The target is the fluoroacetyl-CoA-specific thioesterase-like domain-containing protein from Dialister micraerophilus.

Target sequence: MNLKTGLNATSTFKIKSTETAKFIKSGSLPVLATPVLCAYIEETCVKASENHLPKGFTTVGFHIELDHIAPSAVNSEISVVAKLIHVDGKKLEFEAIAKEKTKTIGHAKHLRMIVNKEKFISKLSNK

Starting binder, the first parent sequence: EKLVIELTEEDAKRIVRNADEKREEFGDDIEVVELISKNGERKRVEFEGEDDFDKFVEEAKEFYA

Predicted structure:
Amino acid sequence: MNLKTGLNATSTFKIKSTETAKFIKSGSLPVLATPVLCAYIEETCVKASENHLPKGFTTVGFHIELDHIAPSAVNSEISVVAKLIHVDGKKLEFEAIAKEKTKTIGHAKHLRMIVNKEKFISKLSNK
Amino acid sequence: EKLVIELTEEDAKRIVRNADEKREEFGDDIEVVELISKNGERKRVEFEGEDDFDKFVEEAKEFYA
Repeated sequence: MNLKTGLNATSTFKIKSTETAKFIKSGSLPVLATPVLCAYIEETCVKASENHLPKGFTTVGFHIELDHIAPSAVNSEISVVAKLIHVDGKKLEFEAIAKEKTKTIGHAKHLRMIVNKEKFISKLSNK
Repeated sequence: EKLVIELTEEDAKRIVRNADEKREEFGDDIEVVELISKNGERKRVEFEGEDDFDKFVEEAKEFYA
């Protein structure tokens, strides 16, 4: 299967009490934490591309630009749509939109690199 | 375990324009590139060695000419 522009995915997430800014210490209020919304977006970008990589390959995130423009409460449902909009060799550019029902709560650009799993992990070794 | 990417005309031309920066990033794990024109025409470019990026650049220039 080929990596190509237009690959997309949709995910839904129900906000857990463990995913608030208060709980993870990224803020003081019991609302969806911005880093958690980044995680939802990354997961959806992986979903959009994972089945188009051969075994032994994955993607790693290395840049995200997120505008988190509306708060969301615990137990609210968030939908994320991600689309691969550019392929630049091994660099993949994704666009993502997050919504609560019809309300946009965030939008992002996200960059991931295609990597060989074994090679990538071996670079962490101090041998 | 063949990594194959499909490039739109826009993405392929961008890589060619920035060839000096893209050379080391492009060919290490990528074995096949499918070039796609705005008309939907396709050309397959296979990589075999160190000069394969230059082959890609030449093939892309010809294909999109």

The structures and the binding outcomes on this page all came from computation; none were measured in the lab.

## Candidate 1: E34R

Scored the E34R variant, a replacement on the binder's second strand; predicted verdict: strongly detrimental. The parent sequence stayed as it was.

E34 had made only slight contact with the target's N2. With arginine there, the model no longer settled on a reliable placement for the binder, so there were no new contacts to read. The replacement swapped a negative side chain for a longer, positive one, but so faint an original contact does not account for a drop this large. The cause may lie outside the interface, and the contacts cannot settle it.

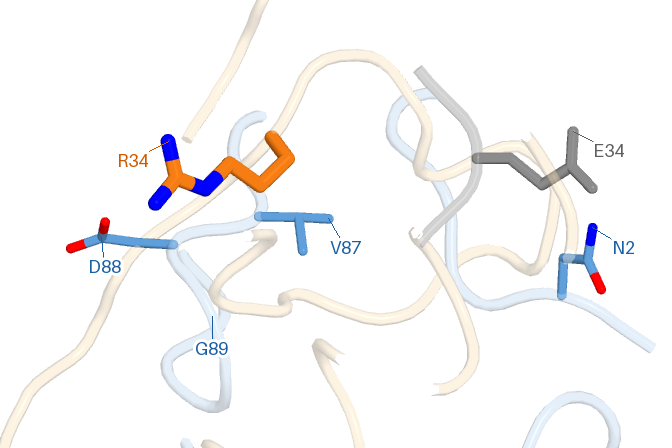
E34R laid onto the earlier design's pose, with the old side chain in gray, the new one in orange and the target's N2, V87, D88 and G89 in blue. Each close-up shows one of several predicted models, with close polar atoms joined by dashes; some don't hold up in repeat predictions, and the text doesn't count them.

## Candidate 2: K22S and G27E

The double variant K22S, G27E was annotated as affinity-enhancing by the model, and both replacements were carried forward into the parent sequence.

K22, on the binder's second helix, had packed against the target's D88 and formed a salt bridge with it. S22 gave that up for a hydrogen bond to the same aspartate. Position 27, in the loop after the helix, had no steady target contact either as glycine or as glutamate.

Neighboring residues shifted too. The binder's E25 lost its salt bridge with the target's K91 but gained packing on M113 and a backbone-to-backbone hydrogen bond with K90, while F26 began to pack on D88. A plausible inference is that a short polar side chain could still satisfy D88 while the rest of the helix settled closer. Because the two replacements arrived together, the gain cannot be assigned to either.

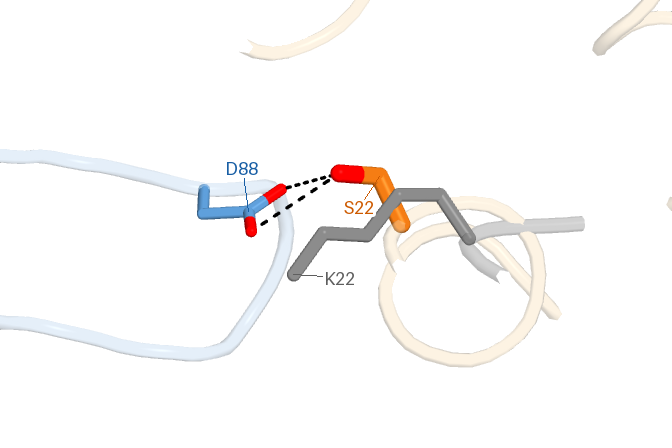
K22S, shown with the target's D88.

## Candidate 3: V4Y

The complex between the target and the V4Y variant was predicted to bind more tightly than the parent sequence, and Y4 was carried forward.

Position 4 sits on the binder's first strand, beside the start of the target chain. V4 had packed on the target's N2 and shared a backbone-to-backbone hydrogen bond with the target's L3. Y4 kept both contacts. The one listed change was a loss: the binder's D11 no longer formed its hydrogen bond to the target's T5.

The contact list therefore does not show where the gain came from. The likeliest inference is size, since tyrosine's larger aromatic side chain can cover more of the N2 region than valine can.

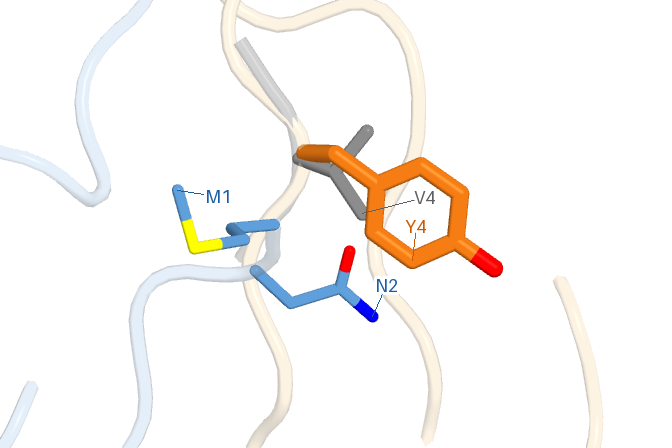
V4Y, shown with the target's M1 and N2.

## Candidate 4: I5M and E25Y

Scored the I5M, E25Y variant; predicted verdict: strongly detrimental. Neither replacement was kept.

In the parent sequence, I5 on the first strand packed on the target's G89. E25 on the second helix packed on G89, K91 and M113 and held the backbone hydrogen bond with K90. With both positions changed, the predicted pose was too uncertain to say what M5 or Y25 touched.

Methionine is more flexible than isoleucine, and tyrosine is much bulkier than glutamate, so either could have upset this closely packed region. That is only an inference, and the pair gives no way of telling which replacement did the harm.

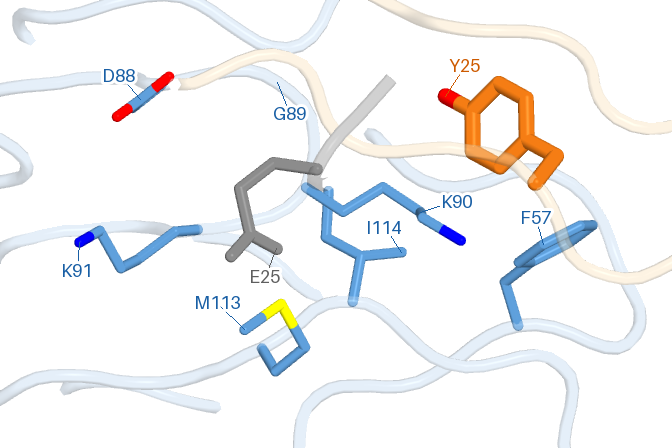
E25Y laid onto the earlier design's pose, with the target's F57, D88, G89, K90, K91, M113 and I114.

## Candidate 5: E6L and E25P

The E6L, E25P variant was annotated as affinity-lowering in the prediction, so the parent sequence kept both glutamates.

E6, on the first strand, had made a hydrogen bond to the target's N2, packed on N2 and K4, and shared a backbone-to-backbone hydrogen bond with L3. L6 retained only the packing on K4. P25 fared better on paper: it still packed on G89 and K91, touched K90 as well, and kept the backbone hydrogen bond with K90, although it lost M113.

Other contacts along the binder's first strand also went, including the backbone hydrogen bond from Y4 to the target's L3. D11 regained its hydrogen bond to the target's T5 and packed on V87, but now sat close to D88, which carries the same charge. Leucine cannot make the side-chain hydrogen bonds that glutamate can, which may explain part of the loss. The share due to P25 remains unknown.

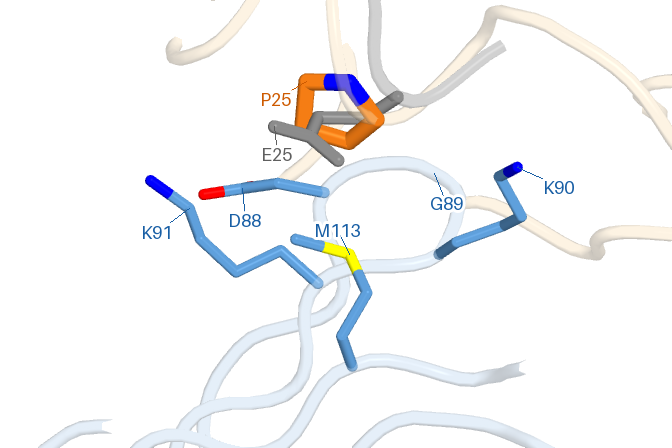
E25P, shown with the target's D88, G89, K90, K91 and M113.

## Candidate 6: E25L

The complex between the target and the E25L variant was predicted to bind more tightly than the parent sequence, and L25 was carried forward.

This was a single replacement, so the predicted gain belongs to position 25. E25 had packed on the target's G89, K91 and M113. L25 kept K91 and M113, exchanged G89 for D88, and preserved the backbone hydrogen bond with K90. The binder's D11 also recovered its hydrogen bond to the target's T5.

The probable reason is polarity: a nonpolar leucine is a better partner for M113 than a charged glutamate.

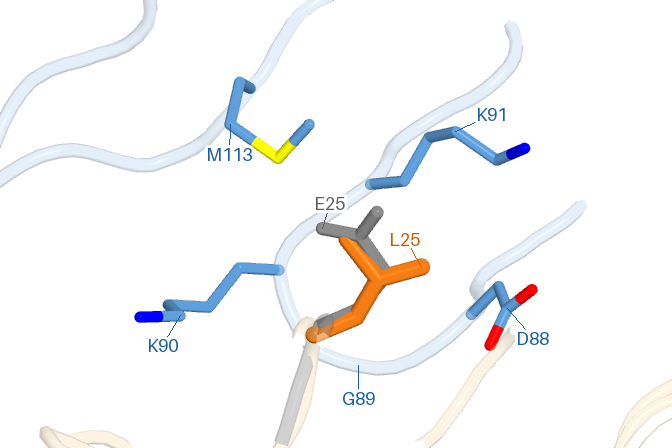
E25L, shown with the target's D88, G89, K90, K91 and M113.

## Candidate 7: F26V and D28I

Scored the F26V, D28I variant; predicted verdict: strongly detrimental. The parent sequence was left unchanged.

F26, near the end of the second helix, had packed on the target's D88 and G89. V26 kept only a light touch on G89. D28, in the following loop, had formed a salt bridge with the target's K90, and I28 had no steady target contact. S22 lost its hydrogen bond to D88 and D11 its hydrogen bond to T5, while D11 gained packing on V87.

Both changes had a plausible cost: valine offers less surface than phenylalanine, and isoleucine has no charge to pair with lysine. How the loss was divided between them is not known.

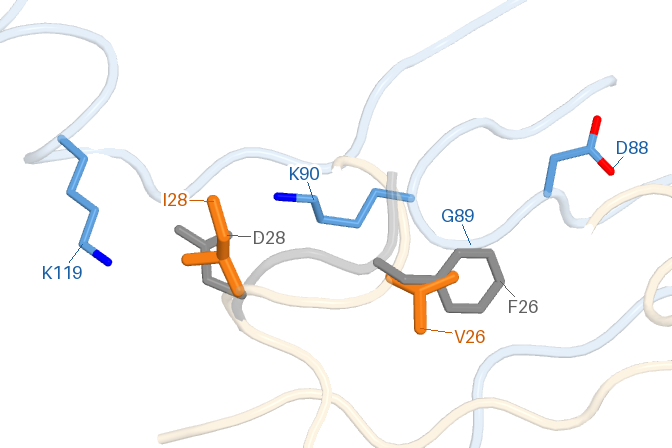
F26V and D28I, shown with the target's D88, G89, K90 and K119.

## Candidate 8: Y4E

The Y4E variant was annotated as affinity-lowering by the model, and Y4 stayed in the parent sequence.

Y4 had packed on the target's N2 and held the backbone hydrogen bond with L3. E4 only grazed M1, N2 and L3, and that hydrogen bond was gone. A new hydrogen bond from the backbone of the binder's E27 to the target's K90 did not make up the difference.

As a single replacement, this one is easier to read. Glutamate lacks the aromatic surface tyrosine had placed against N2, which probably accounts for at least some of the loss.

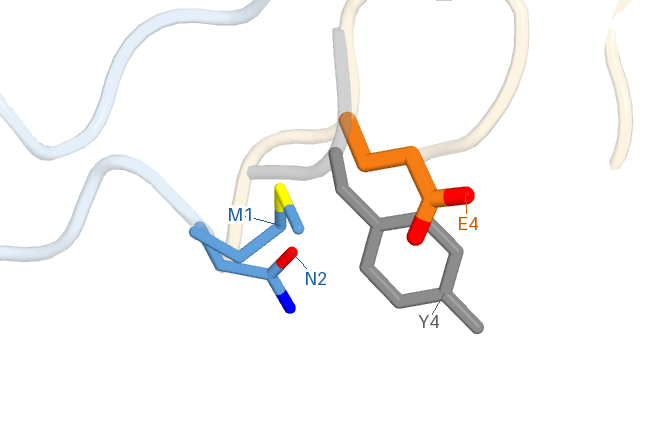
Y4E, shown with the target's M1 and N2.

## Candidate 9: Y4L and I30D

The complex between the target and the Y4L, I30D variant was predicted to bind much less tightly than the parent sequence. Neither replacement was adopted.

Y4 had its contacts with the target's N2 and L3, and I30, in the loop after the second helix, packed on G89. The model gave no dependable pose for the variant, so the new side chains could not be assigned contacts.

I30D put a charge where a nonpolar side chain had been packed, and Y4L removed an aromatic ring. Either could have contributed, but the two were not tested apart.

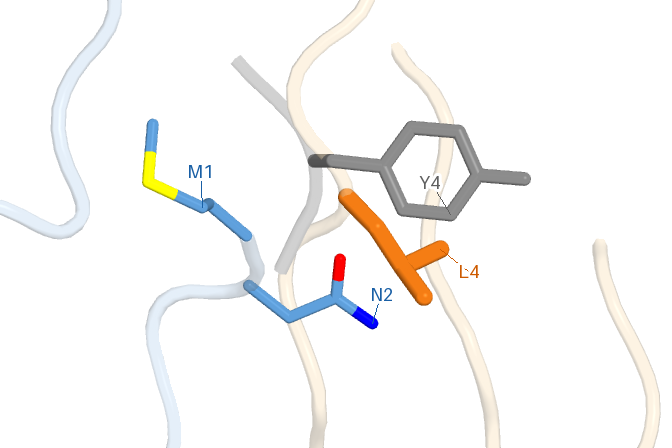
Y4L laid onto the earlier design's pose, with the target's M1 and N2.

## Candidate 10: Y4W and R14A

Scored the Y4W, R14A variant; predicted verdict: inconsequential. With no clear gain, the parent sequence kept Y4 and R14.

W4 reproduced the contacts of Y4, packing on the target's N2 and sharing the backbone hydrogen bond with L3. On the first helix, R14 had packed on the target's H86 and formed a hydrogen bond to it, whereas A14 reached nothing steadily. The binder's D11 also lost its hydrogen bond to the target's T5.

Tryptophan is another large aromatic, so its similar behavior at position 4 is unsurprising. The level result could mean that R14 contributed little, or that a gain from W4 offset its loss.

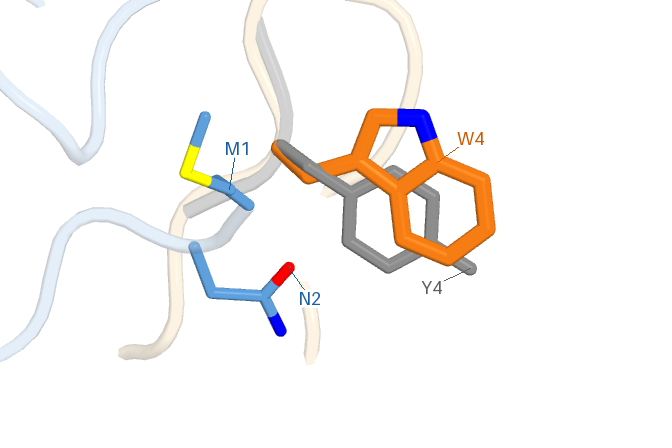
Y4W, shown with the target's M1 and N2.

## Candidate 11: L3Y

The L3Y variant was annotated as strongly affinity-lowering in the prediction, and the binder's L3 was retained.

L3, on the first strand, had packed on the target's P54, F57, K90 and I114. Y3 kept all of these but K90. The binder's D29 lost its salt bridge with K90, while I5 gained packing on V87 and L25 on K90.

Tyrosine is larger and more polar than leucine, so it was probably a poorer match for the largely nonpolar group of P54, F57 and I114.

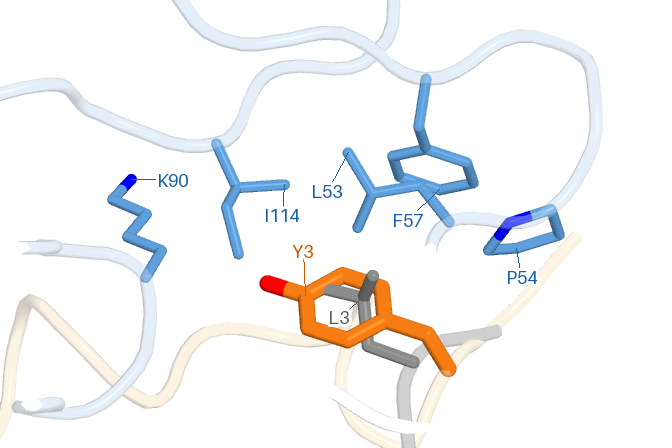
L3Y, shown with the target's L53, P54, F57, K90 and I114.

## Candidate 12: E1L

The complex between the target and the E1L variant was predicted to bind much less tightly than the parent sequence, which kept E1.

Both E1 and L1, at the very start of the binder, made only slight contact with the target's P54, K55 and F57. The one listed difference was the loss of the hydrogen bond between the binder's D11 and the target's T5, which had also been absent from candidates that did well. Removing a negative charge near K55 may have cost something, but the contacts do not explain so large a drop.

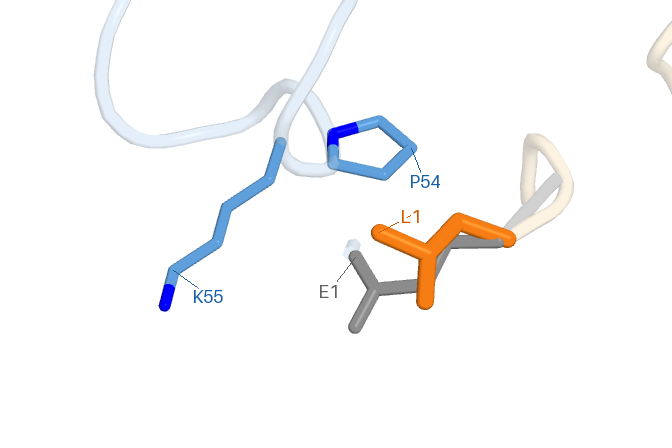
E1L, shown with the target's P54 and K55.

## Candidate 13: I15L and S22A

Scored the I15L, S22A variant; predicted verdict: strongly detrimental. The parent sequence kept I15 and S22.

On the first helix, L15 packed on the target's D88 just as I15 had. A22, by contrast, lost the hydrogen bond that S22 had made to D88, and F26 no longer packed there. R14 gained a salt bridge with D88, while D11 packed on V87 but came close to D88, a residue of like charge.

Alanine cannot replace serine's side-chain hydrogen bond, a probable part of the loss. A contribution from I15L cannot be excluded.

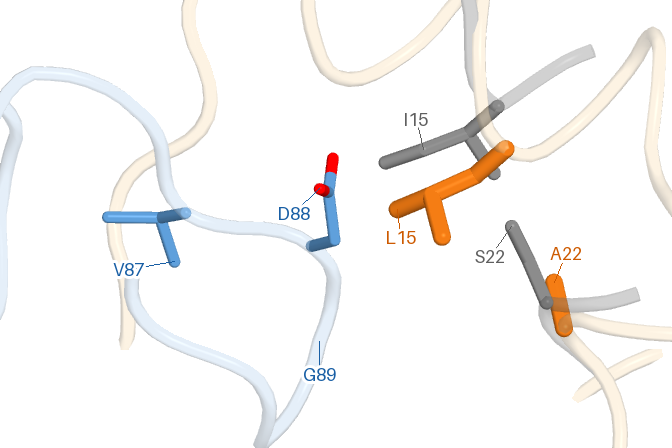
I15L and S22A, shown with the target's V87, D88 and G89.

## Candidate 14: I5V and F26G

The I5V, F26G variant was annotated as strongly affinity-lowering by the model, and neither replacement was carried forward.

I5 had packed on the target's G89, and F26 on D88 and G89. No trustworthy pose emerged for the variant, so its contacts are unknown. Both replacements removed nonpolar bulk, and glycine removed the whole side chain, which makes F26G the more drastic change. Even so, the result belongs to the pair.

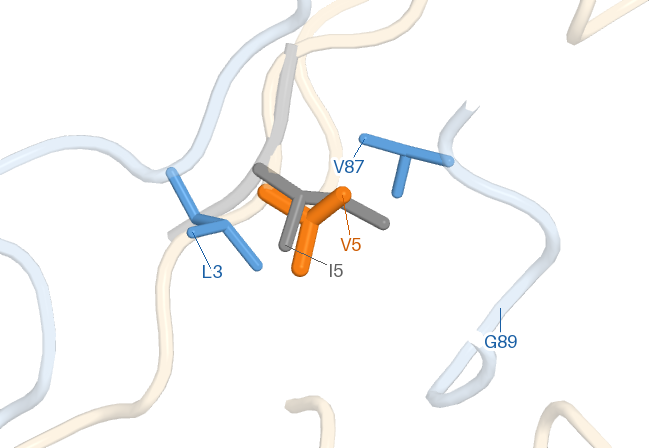
I5V, shown with the target's L3, V87 and G89.

## Candidate 15: S22V

The complex between the target and the S22V variant was predicted to bind less tightly than the parent sequence, so S22 remained.

S22 had made a hydrogen bond to the target's D88, and V22 had no steady target contact. The binder's R14 formed a salt bridge with D88 in this variant, yet the prediction still fell. With only one position changed, the inference is fairly direct: nonpolar valine cannot offer D88 the hydrogen bond that serine did.

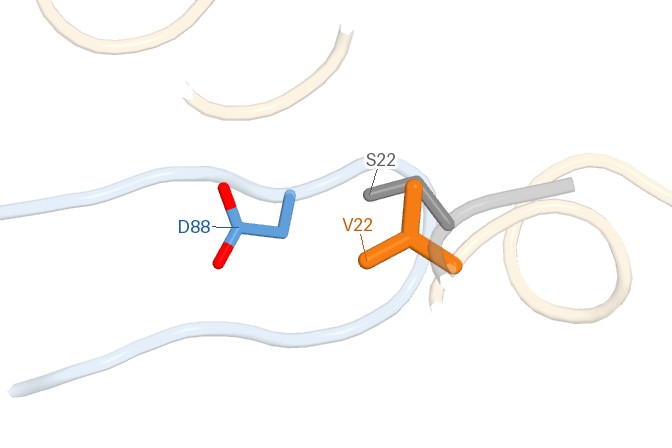
S22V, shown with the target's D88.

## Candidate 16: F26W

Scored the F26W variant; predicted verdict: strongly detrimental. The parent sequence kept F26.

W26 still packed on the target's G89 and exchanged F26's packing on D88 for a hydrogen bond. The binder's E27 even gained a salt bridge with K90. On contacts alone this looked like a fair trade, so the list does not explain the result. Tryptophan's greater size may have been hard to accommodate here.

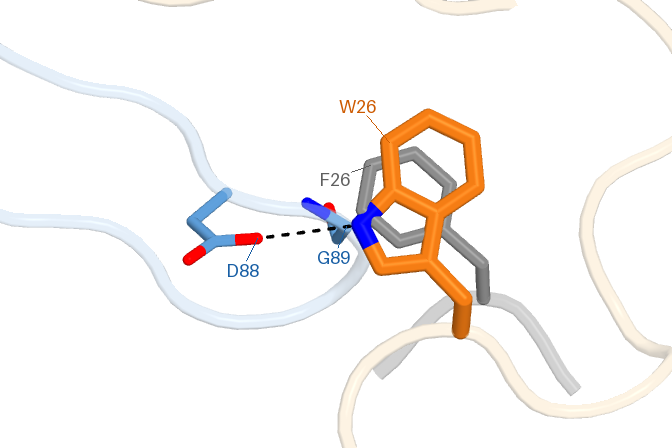
F26W, shown with the target's D88 and G89.

## Final design

The best design overall was the parent sequence that stood after E25L. It combined K22S, G27E, V4Y and E25L, and was predicted to bind far better than the starting binder.

Final binder sequence: EKLYIELTEEDAKRIVRNADESRELFEDDIEVVELISKNGERKRVEFEGEDDFDKFVEEAKEFYA

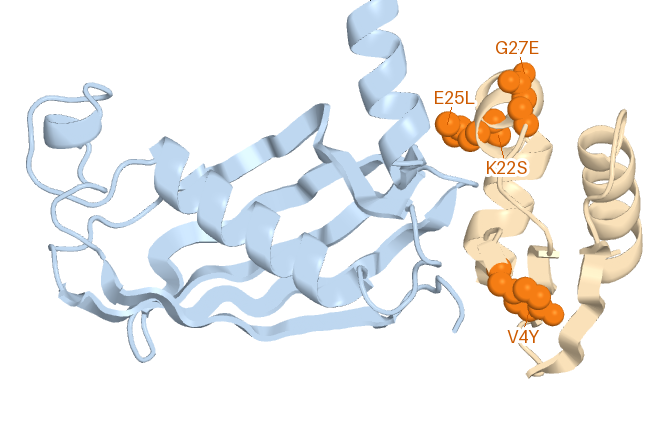
The whole final complex, with the target in pale blue, the binder in pale orange and the side chains that differ from the start as orange spheres.

## What this target wants from a binder

The predictions favored a first strand with leucine at position 3, against the target's P54, F57 and I114, and a large aromatic at position 4, beside N2. Tyrosine beat valine and glutamate there; tryptophan held level, though alongside R14A. Isoleucine at 5 and glutamate at 6 were the best choices seen, but their alternatives were tried only in pairs.

On the second helix, position 22 favored a small side chain able to hydrogen bond with D88: valine alone was worse, and alanine failed in company with I15L. Position 25 favored leucine, near M113 and K91. Position 26 favored phenylalanine; tryptophan alone was much worse, and valine and glycine both failed in pairs.

The lysines K90 and K119 call for acidic partners. D28 and D29 filled that role in the final design, though D29 was never varied and D28 only together with F26. I30 packed on G89, and aspartate there failed alongside Y4L.

The changes to avoid are a tyrosine at position 3, a charge at position 4, and the loss of the hydrogen bond to D88 at position 22. E1 and E34 are also best left alone: replacing either was predicted to be costly, for reasons the contacts do not reveal.